Side-chain substitutions in a minibinder against SycN

The target was the chaperone protein SycN from Yersinia enterocolitica.

Target sequence: MSWIEPIISHFCQDLGVPTSSPLSPLIQLEMAQSGTLQLEQHGATLTLWLARSLAWHRCEDAMVKALTLTAAQKSGTLPLRAGWLGESQLVLFVSLDERSLTLPLLHQAFEQLLRLQQEVLAP

Starting binder sequence: NSIEEVLEEHREAIEAADEELKSGEIPPMSKRELYSIGAVYILVVKSGLVSEESVQKDIDLLKSVYRQLNPDDEDDEFLKKFDFNN

This is the structural model for those sequences.
């Protein structure tokens, strides 16, 4: 159990999702419009995963756009990455060092992932 | 801002995981991250967006990291997906 558990719990509470102690190494939050947010603890890293299922005909174009946008990321933004899960899930993710984690950083990471997802999926 | 630039960032993450595994430390890359990144490589090669040859070192590194993380696996469907010539 890492010292960041209170930070993670506070973040989930800010999103309206209660947690119980001890926290699972993989926490999942379902959202109505943006898919699934997952927080994964692994080693000294906390990774945020924003996953969304796409219709099959959108998958290739969405991945190309996600790769293009992550390549174009500006200095000063978190290093967001694009991935794929299963047959149809676009995943956007970012890894944060637990030793420097703060609640504002966690909110910043989530907000940047949401904005990237919106940009990837915009017409 | 090419696909190759993004794949270079993925390669850096895989290299970091490989280095941590060789040193006996817990790698920063989880199995979940490994599988997610591996699926991207499969997609971009099979879709013709990059050639297999251009990312062969990345694929070899992915396979090496996978084997280190799963030393008891003998035949794995994940590794088989990188056989583009079957």

None of these binders was made or assayed, and all structures and binding effects are predictions.

The first step put tyrosine in place of Glu33 and lysine in place of Tyr35, both in the binder's second helix. Predicted binding was improved. Glu33 had lain against the target's Trp49 and Phe93 and formed a salt bridge with its Arg81. Tyrosine gave up the bridge but kept both aromatic neighbours, which may suit a ring better than a carboxylate. Position 35 only grazed target Trp84 before and after. The substitutions were not separated, and both passed into the parent, the design on which further changes were made.

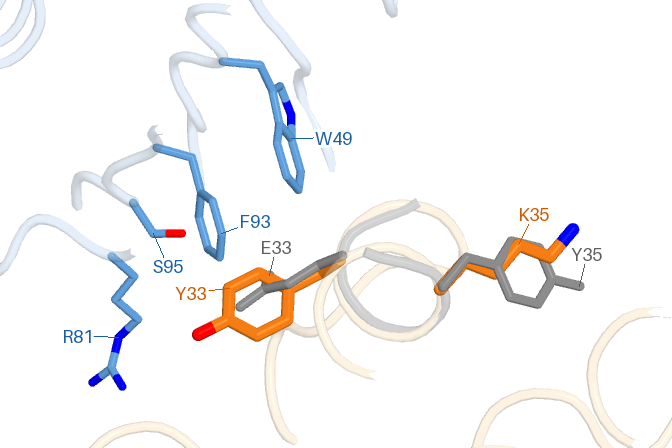
Tyrosine in place of Glu33 and lysine in place of Tyr35, with old side chains gray, new ones orange, and target Trp49, Arg81, Phe93 and Ser95 blue. Each close-up shows one of several predicted models, with close polar atoms joined by dashes; the description keeps to bonds found in a majority of the models.

Next came tryptophan in place of His10, aspartate in place of Pro28 and methionine in place of Val40. The calculation disfavored the set. In the first helix, Trp10 rested on target Leu67 but lacked histidine's hydrogen bond to the backbone of target Ala82. In the second, Met40 added target Trp84 to valine's partners, Met63, Leu67 and Gly83. Meanwhile binder Val6 lost its packing and binder Ser36 its backbone-to-backbone hydrogen bond with Trp84, suggesting that the added bulk displaced its neighbours.

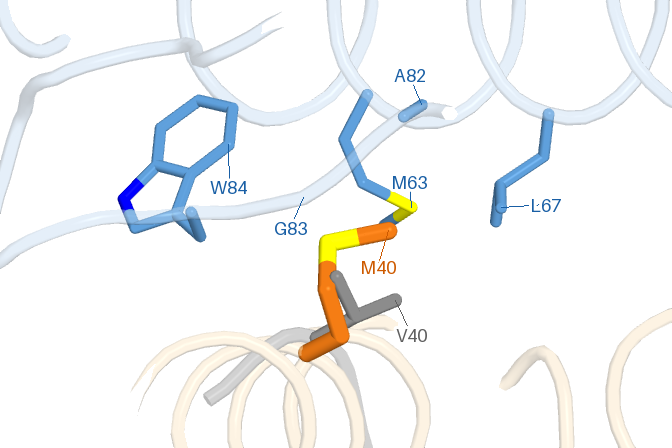
Methionine in place of Val40, among target Met63, Leu67, Gly83 and Trp84.

With asparagine alone in place of His10, the modelled interaction got weaker. Asn10 hydrogen-bonded to target Arg81 instead of the Ala82 backbone. New packing elsewhere did not compensate, so histidine's bond may have been the more useful one.

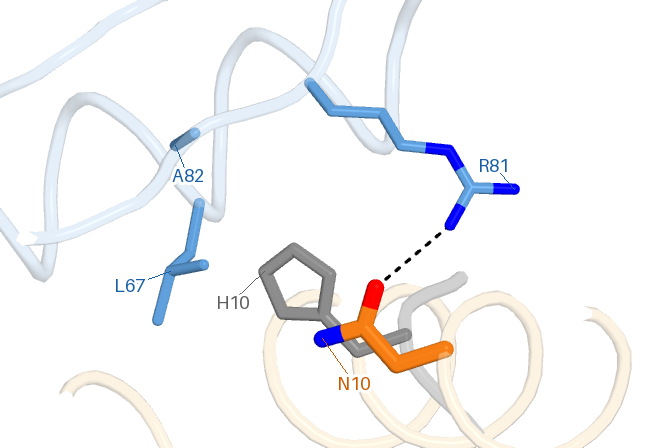
Asparagine in place of His10, near target Leu67, Arg81 and Ala82.

The fourth step combined valine in place of His10, lysine in place of Leu43 and asparagine in place of Ser47. Predicted binding was essentially unchanged, and the parent was retained. Val10 lost the bond to target Ala82. Along the second helix, Lys43 kept target Trp84 but left Met63, while Asn47 stayed against target Glu60. New contacts from binder Ser2 and Ile37 to target Thr68 and Arg81, respectively, perhaps offset the losses.

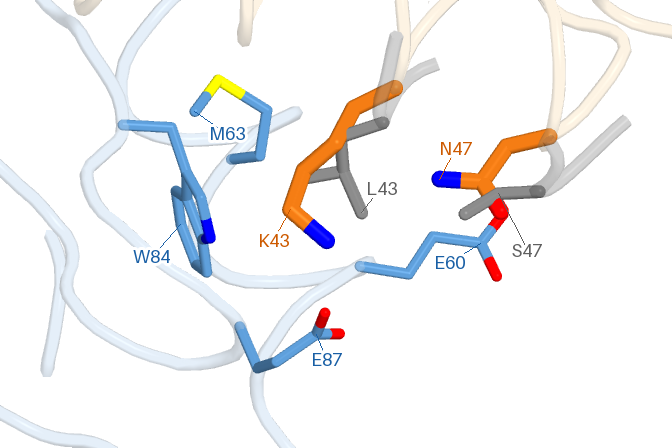
Lysine in place of Leu43 and asparagine in place of Ser47, with target Glu60, Met63 and Trp84.

Leucine in place of Arg32, early in the second helix, was predicted to be tolerated, without a gain that would displace the parent. Arginine's hydrogen bond to target Gln38 disappeared, but leucine still met target Glu40 and Trp49 and also reached Leu85. Nonpolar packing apparently made up for the polar bond.

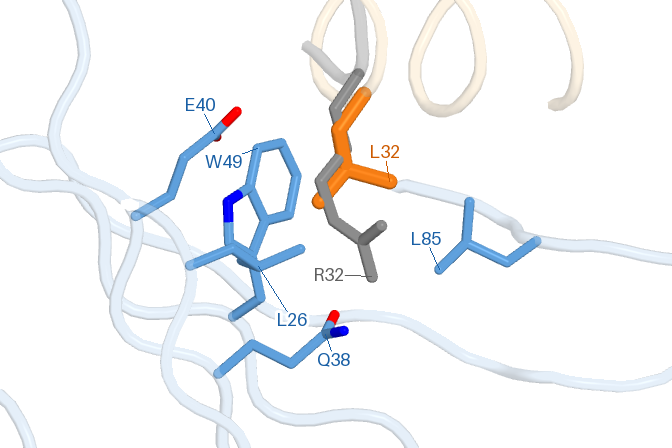
Leucine in place of Arg32, beside target Gln38, Glu40, Trp49 and Leu85.

The sixth step put aspartate in place of Val40 and isoleucine in place of Val44. Predicted binding was greatly reduced. The binder could no longer be placed reliably on the target, so there were no new contacts to read. Val40 had sat against target Met63, Leu67 and Gly83, whereas Val44 had only skirted that patch. Burying a charge there is the likelier cause, although the pair was not separated.

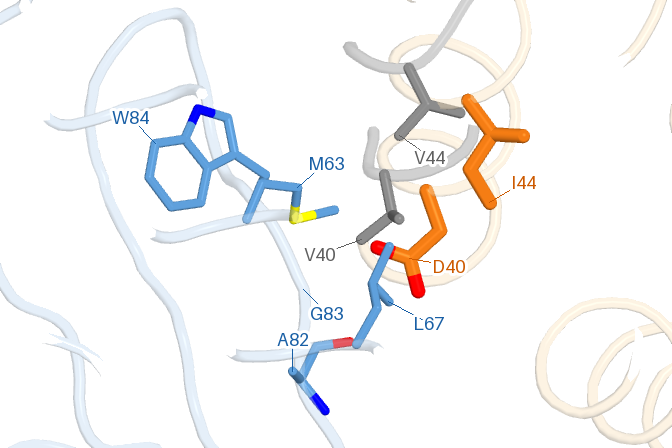
Aspartate in place of Val40 and isoleucine in place of Val44, with target Met63, Leu67 and Gly83.

Glycine in place of Ala39, in the middle of the second helix, was favored by the calculation and entered the parent. Alanine had pressed against target Trp84, which glycine scarcely reached. Binder Ser2 gained target Thr68, while binder Arg32 and Ser36 each lost an interaction. These contacts do not explain the gain, and glycine usually destabilizes a helix; possibly removing the methyl group eased the fit beside the tryptophan.

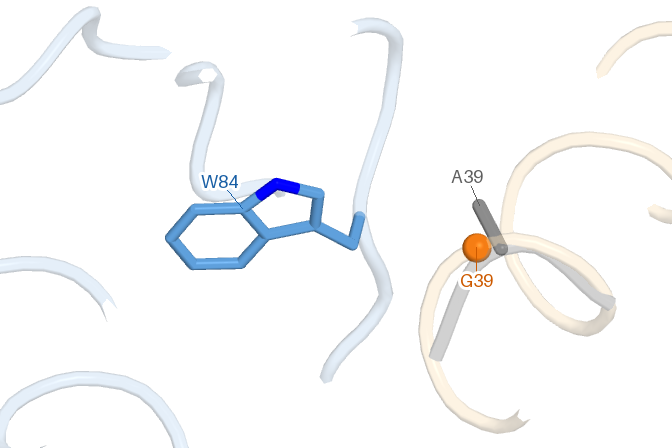
Glycine in place of Ala39, next to target Trp84.

Glutamate in place of Lys35, together with alanine in place of Ser36, left predicted binding about the same and was not carried forward. Position 35 remained at the fringe of the interface. Like serine, Ala36 lay against target Trp49 and bonded to the backbone of target Trp84 through its own backbone, an interaction that needs no hydroxyl group.

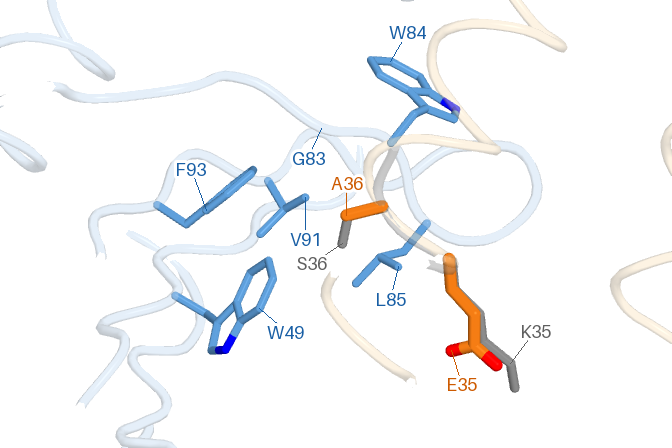
Alanine in place of Ser36 and glutamate in place of Lys35, near target Trp49, Trp84 and Leu85.

The ninth step introduced valine in place of Gly39 and histidine in place of Leu43. This variant was far inferior by the score, and its position on the target was uncertain. In the parent, Gly39 lay near target Trp84, and Leu43 covered that ring and target Met63. Crowding by the branched valine, the polarity of histidine, or both could have spoiled the fit.

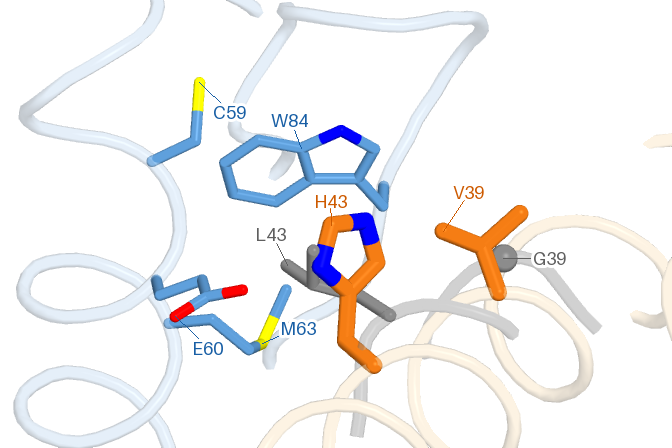
Histidine in place of Leu43 and valine in place of Gly39, with target Glu60, Met63 and Trp84.

Serine in place of Pro28, asparagine in place of Ser30 and glycine in place of Arg32 followed, and predicted binding was reduced. In the loop before the second helix, Ser28 gained a backbone hydrogen bond to target His42, and Asn30 preserved the contacts with target Glu40 and His42. Gly32, however, lost the bond to target Gln38 and most of the packing on Trp49 and Leu85. Since leucine had been tolerated there, the missing side chain is a plausible cause.

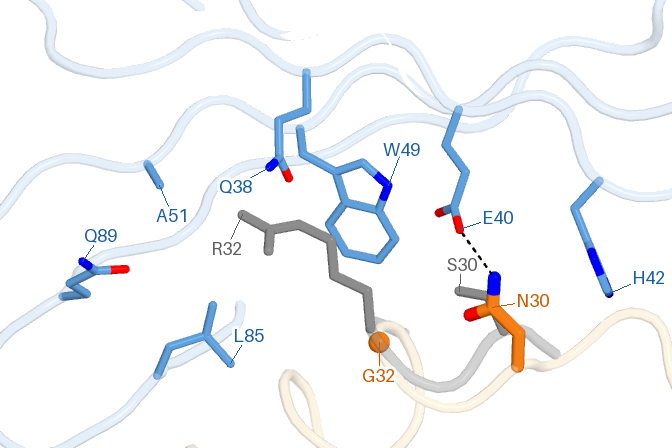
Asparagine in place of Ser30 and glycine in place of Arg32, with target Gln38, Glu40, His42 and Trp49.

The eleventh step put lysine in place of both Val6 and Pro28, and glutamine in place of the binder's Lys81. The modelled interaction got stronger, and all three joined the parent. Lys6 kept valine's contacts with target Leu67 and Ala71 and added Thr68, as its long hydrocarbon stem allows. In the same helix, Ile3 met target Val64, Leu7 met target Leu67, and His10 bonded to target Ala82. Lys28 only brushed the target, and Gln81, in the fourth helix, made no lasting contact. A better-seated first helix may explain the result, though no substitution was isolated.

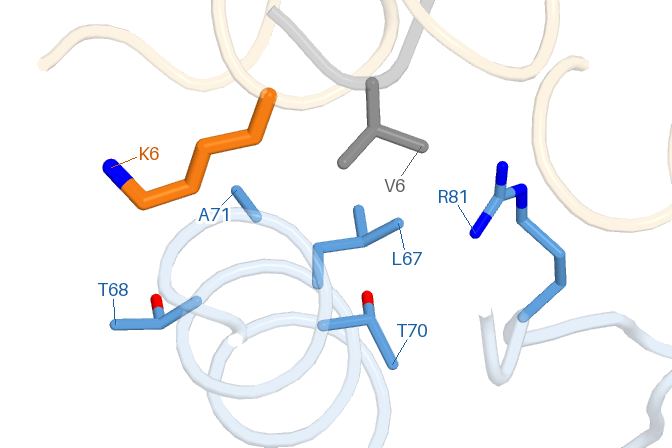
Lysine in place of Val6, beside target Leu67, Thr68 and Ala71.

Proline in place of Lys28, isoleucine in place of Met29 and lysine in place of Ser47 were together predicted to be neutral, so the parent stood. Position 28 stayed peripheral, and Ile29 lost the backbone hydrogen bond to target His42. Lys47 touched target Glu60 as serine had, without forming the salt bridge that their charges might suggest.

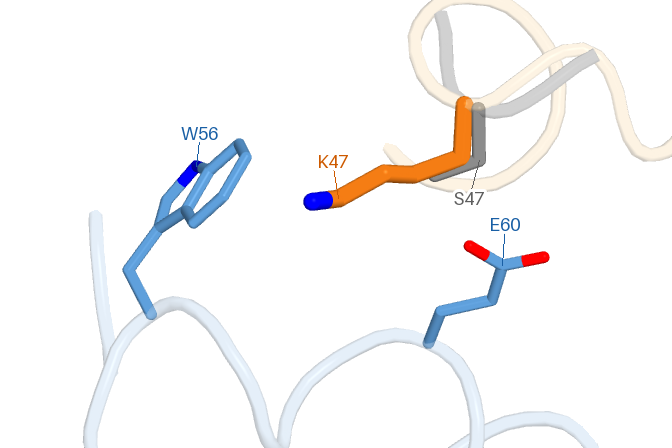
Lysine in place of Ser47, near target Trp56 and Glu60.

Isoleucine in place of Arg32 was then paired with tyrosine in place of Ser36. The combination was predicted to be severely damaging, and no dependable model of the complex emerged. Ser36 had fitted against target Trp49 and Leu85, close enough to bond backbone to backbone with Trp84. Alanine had fitted too, but a tyrosine ring probably could not. Ile32 may also have contributed.

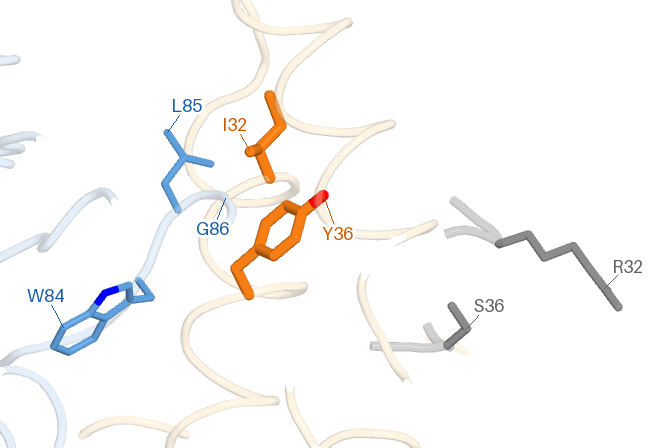
Tyrosine in place of Ser36 and isoleucine in place of Arg32, with the old binder laid onto the new pose beside target Trp84, Leu85 and Gly86.

The fourteenth step, tyrosine in place of Glu9 and tryptophan in place of Val40, was strongly disfavored by the calculation. Tyr9, in the first helix, still lay against target Arg81 but lost glutamate's salt bridge. Trp40 added target Ala82 and Trp84 to valine's partners, while binder Ile3, Leu7 and Leu49 lost contact with target Val64, Leu67 and Glu60, respectively. As with methionine, a larger residue at position 40 seemed to gain contacts at its neighbours' expense.

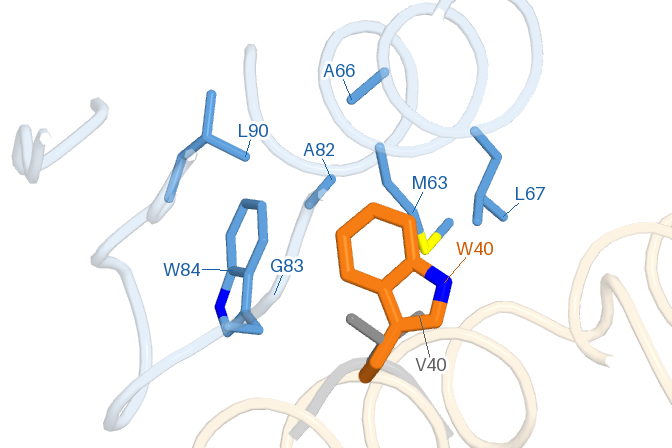
Tryptophan in place of Val40, among target Met63, Leu67, Ala82, Gly83 and Trp84.

With valine in place of His10 and tyrosine in place of the binder's Leu49, the modelled interaction got weaker. Val10 again lacked the bond to target Ala82. Tyr49, in the loop after the second helix, kept target Val64 but lost Glu60. Val10 had appeared earlier in a neutral combination, which casts some suspicion on the tyrosine, although the parent and accompanying substitutions differed.

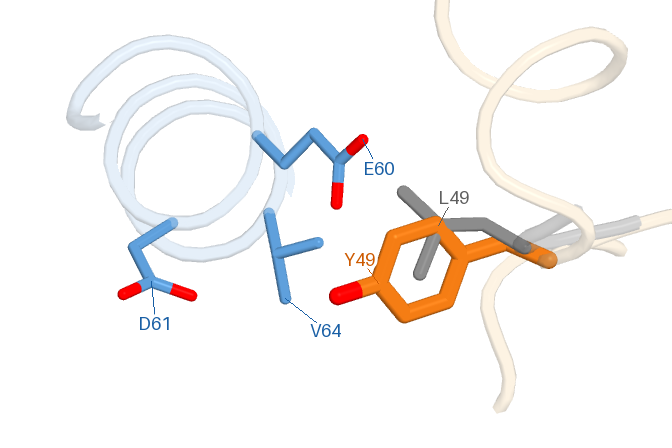
Tyrosine in place of Leu49, near target Glu60, Asp61 and Val64.

The best design was therefore that of the eleventh step, far superior to the start by the score and with a confidently modelled interface. It carried Lys6, Lys28, Tyr33, Lys35, Gly39 and Gln81.

Final binder sequence: NSIEEKLEEHREAIEAADEELKSGEIPKMSKRYLKSIGGVYILVVKSGLVSEESVQKDIDLLKSVYRQLNPDDEDDEFLKQFDFNN

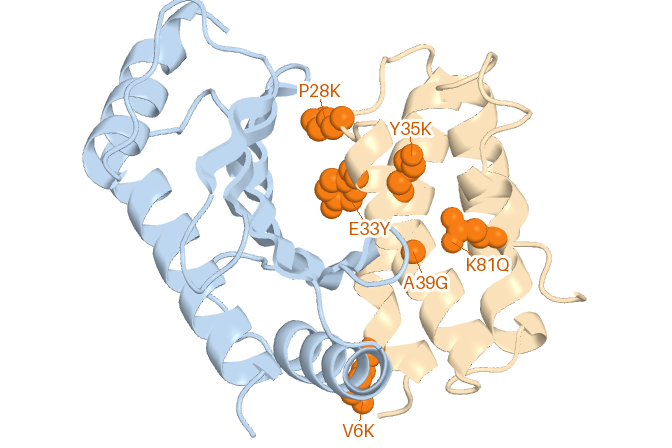
The whole final complex, with the target pale blue, the binder pale orange and the side chains that differ from the start as orange spheres.

Against SycN, the predictions favored a closely fitting second helix. It had an aromatic residue at position 33 against target Trp49 and Phe93, small residues at 36 and 39 beside target Trp84, and nonpolar Val40 and Leu43 on the patch around target Met63. Position 32 accepted arginine or leucine, both able to reach target Trp49. In the first helix, the favored arrangement placed Ile3, Lys6 and Leu7 along the target helix from Val64 to Ala71, with Glu9 paired to target Arg81 and His10 bonded to the target backbone at Ala82. In the loops, Met29 and Ser30 supplied hydrogen bonds to target His42 and Glu40, and Leu49 covered target Val64.

Binder positions 28, 35 and 47 appeared permissive. The calculation disfavored asparagine at 10, as well as variants carrying charge or bulk at 40, tyrosine at 36 or 49, valine at 39 with histidine at 43, or glycine at 32, although most of these warnings rest on substitutions made in combination.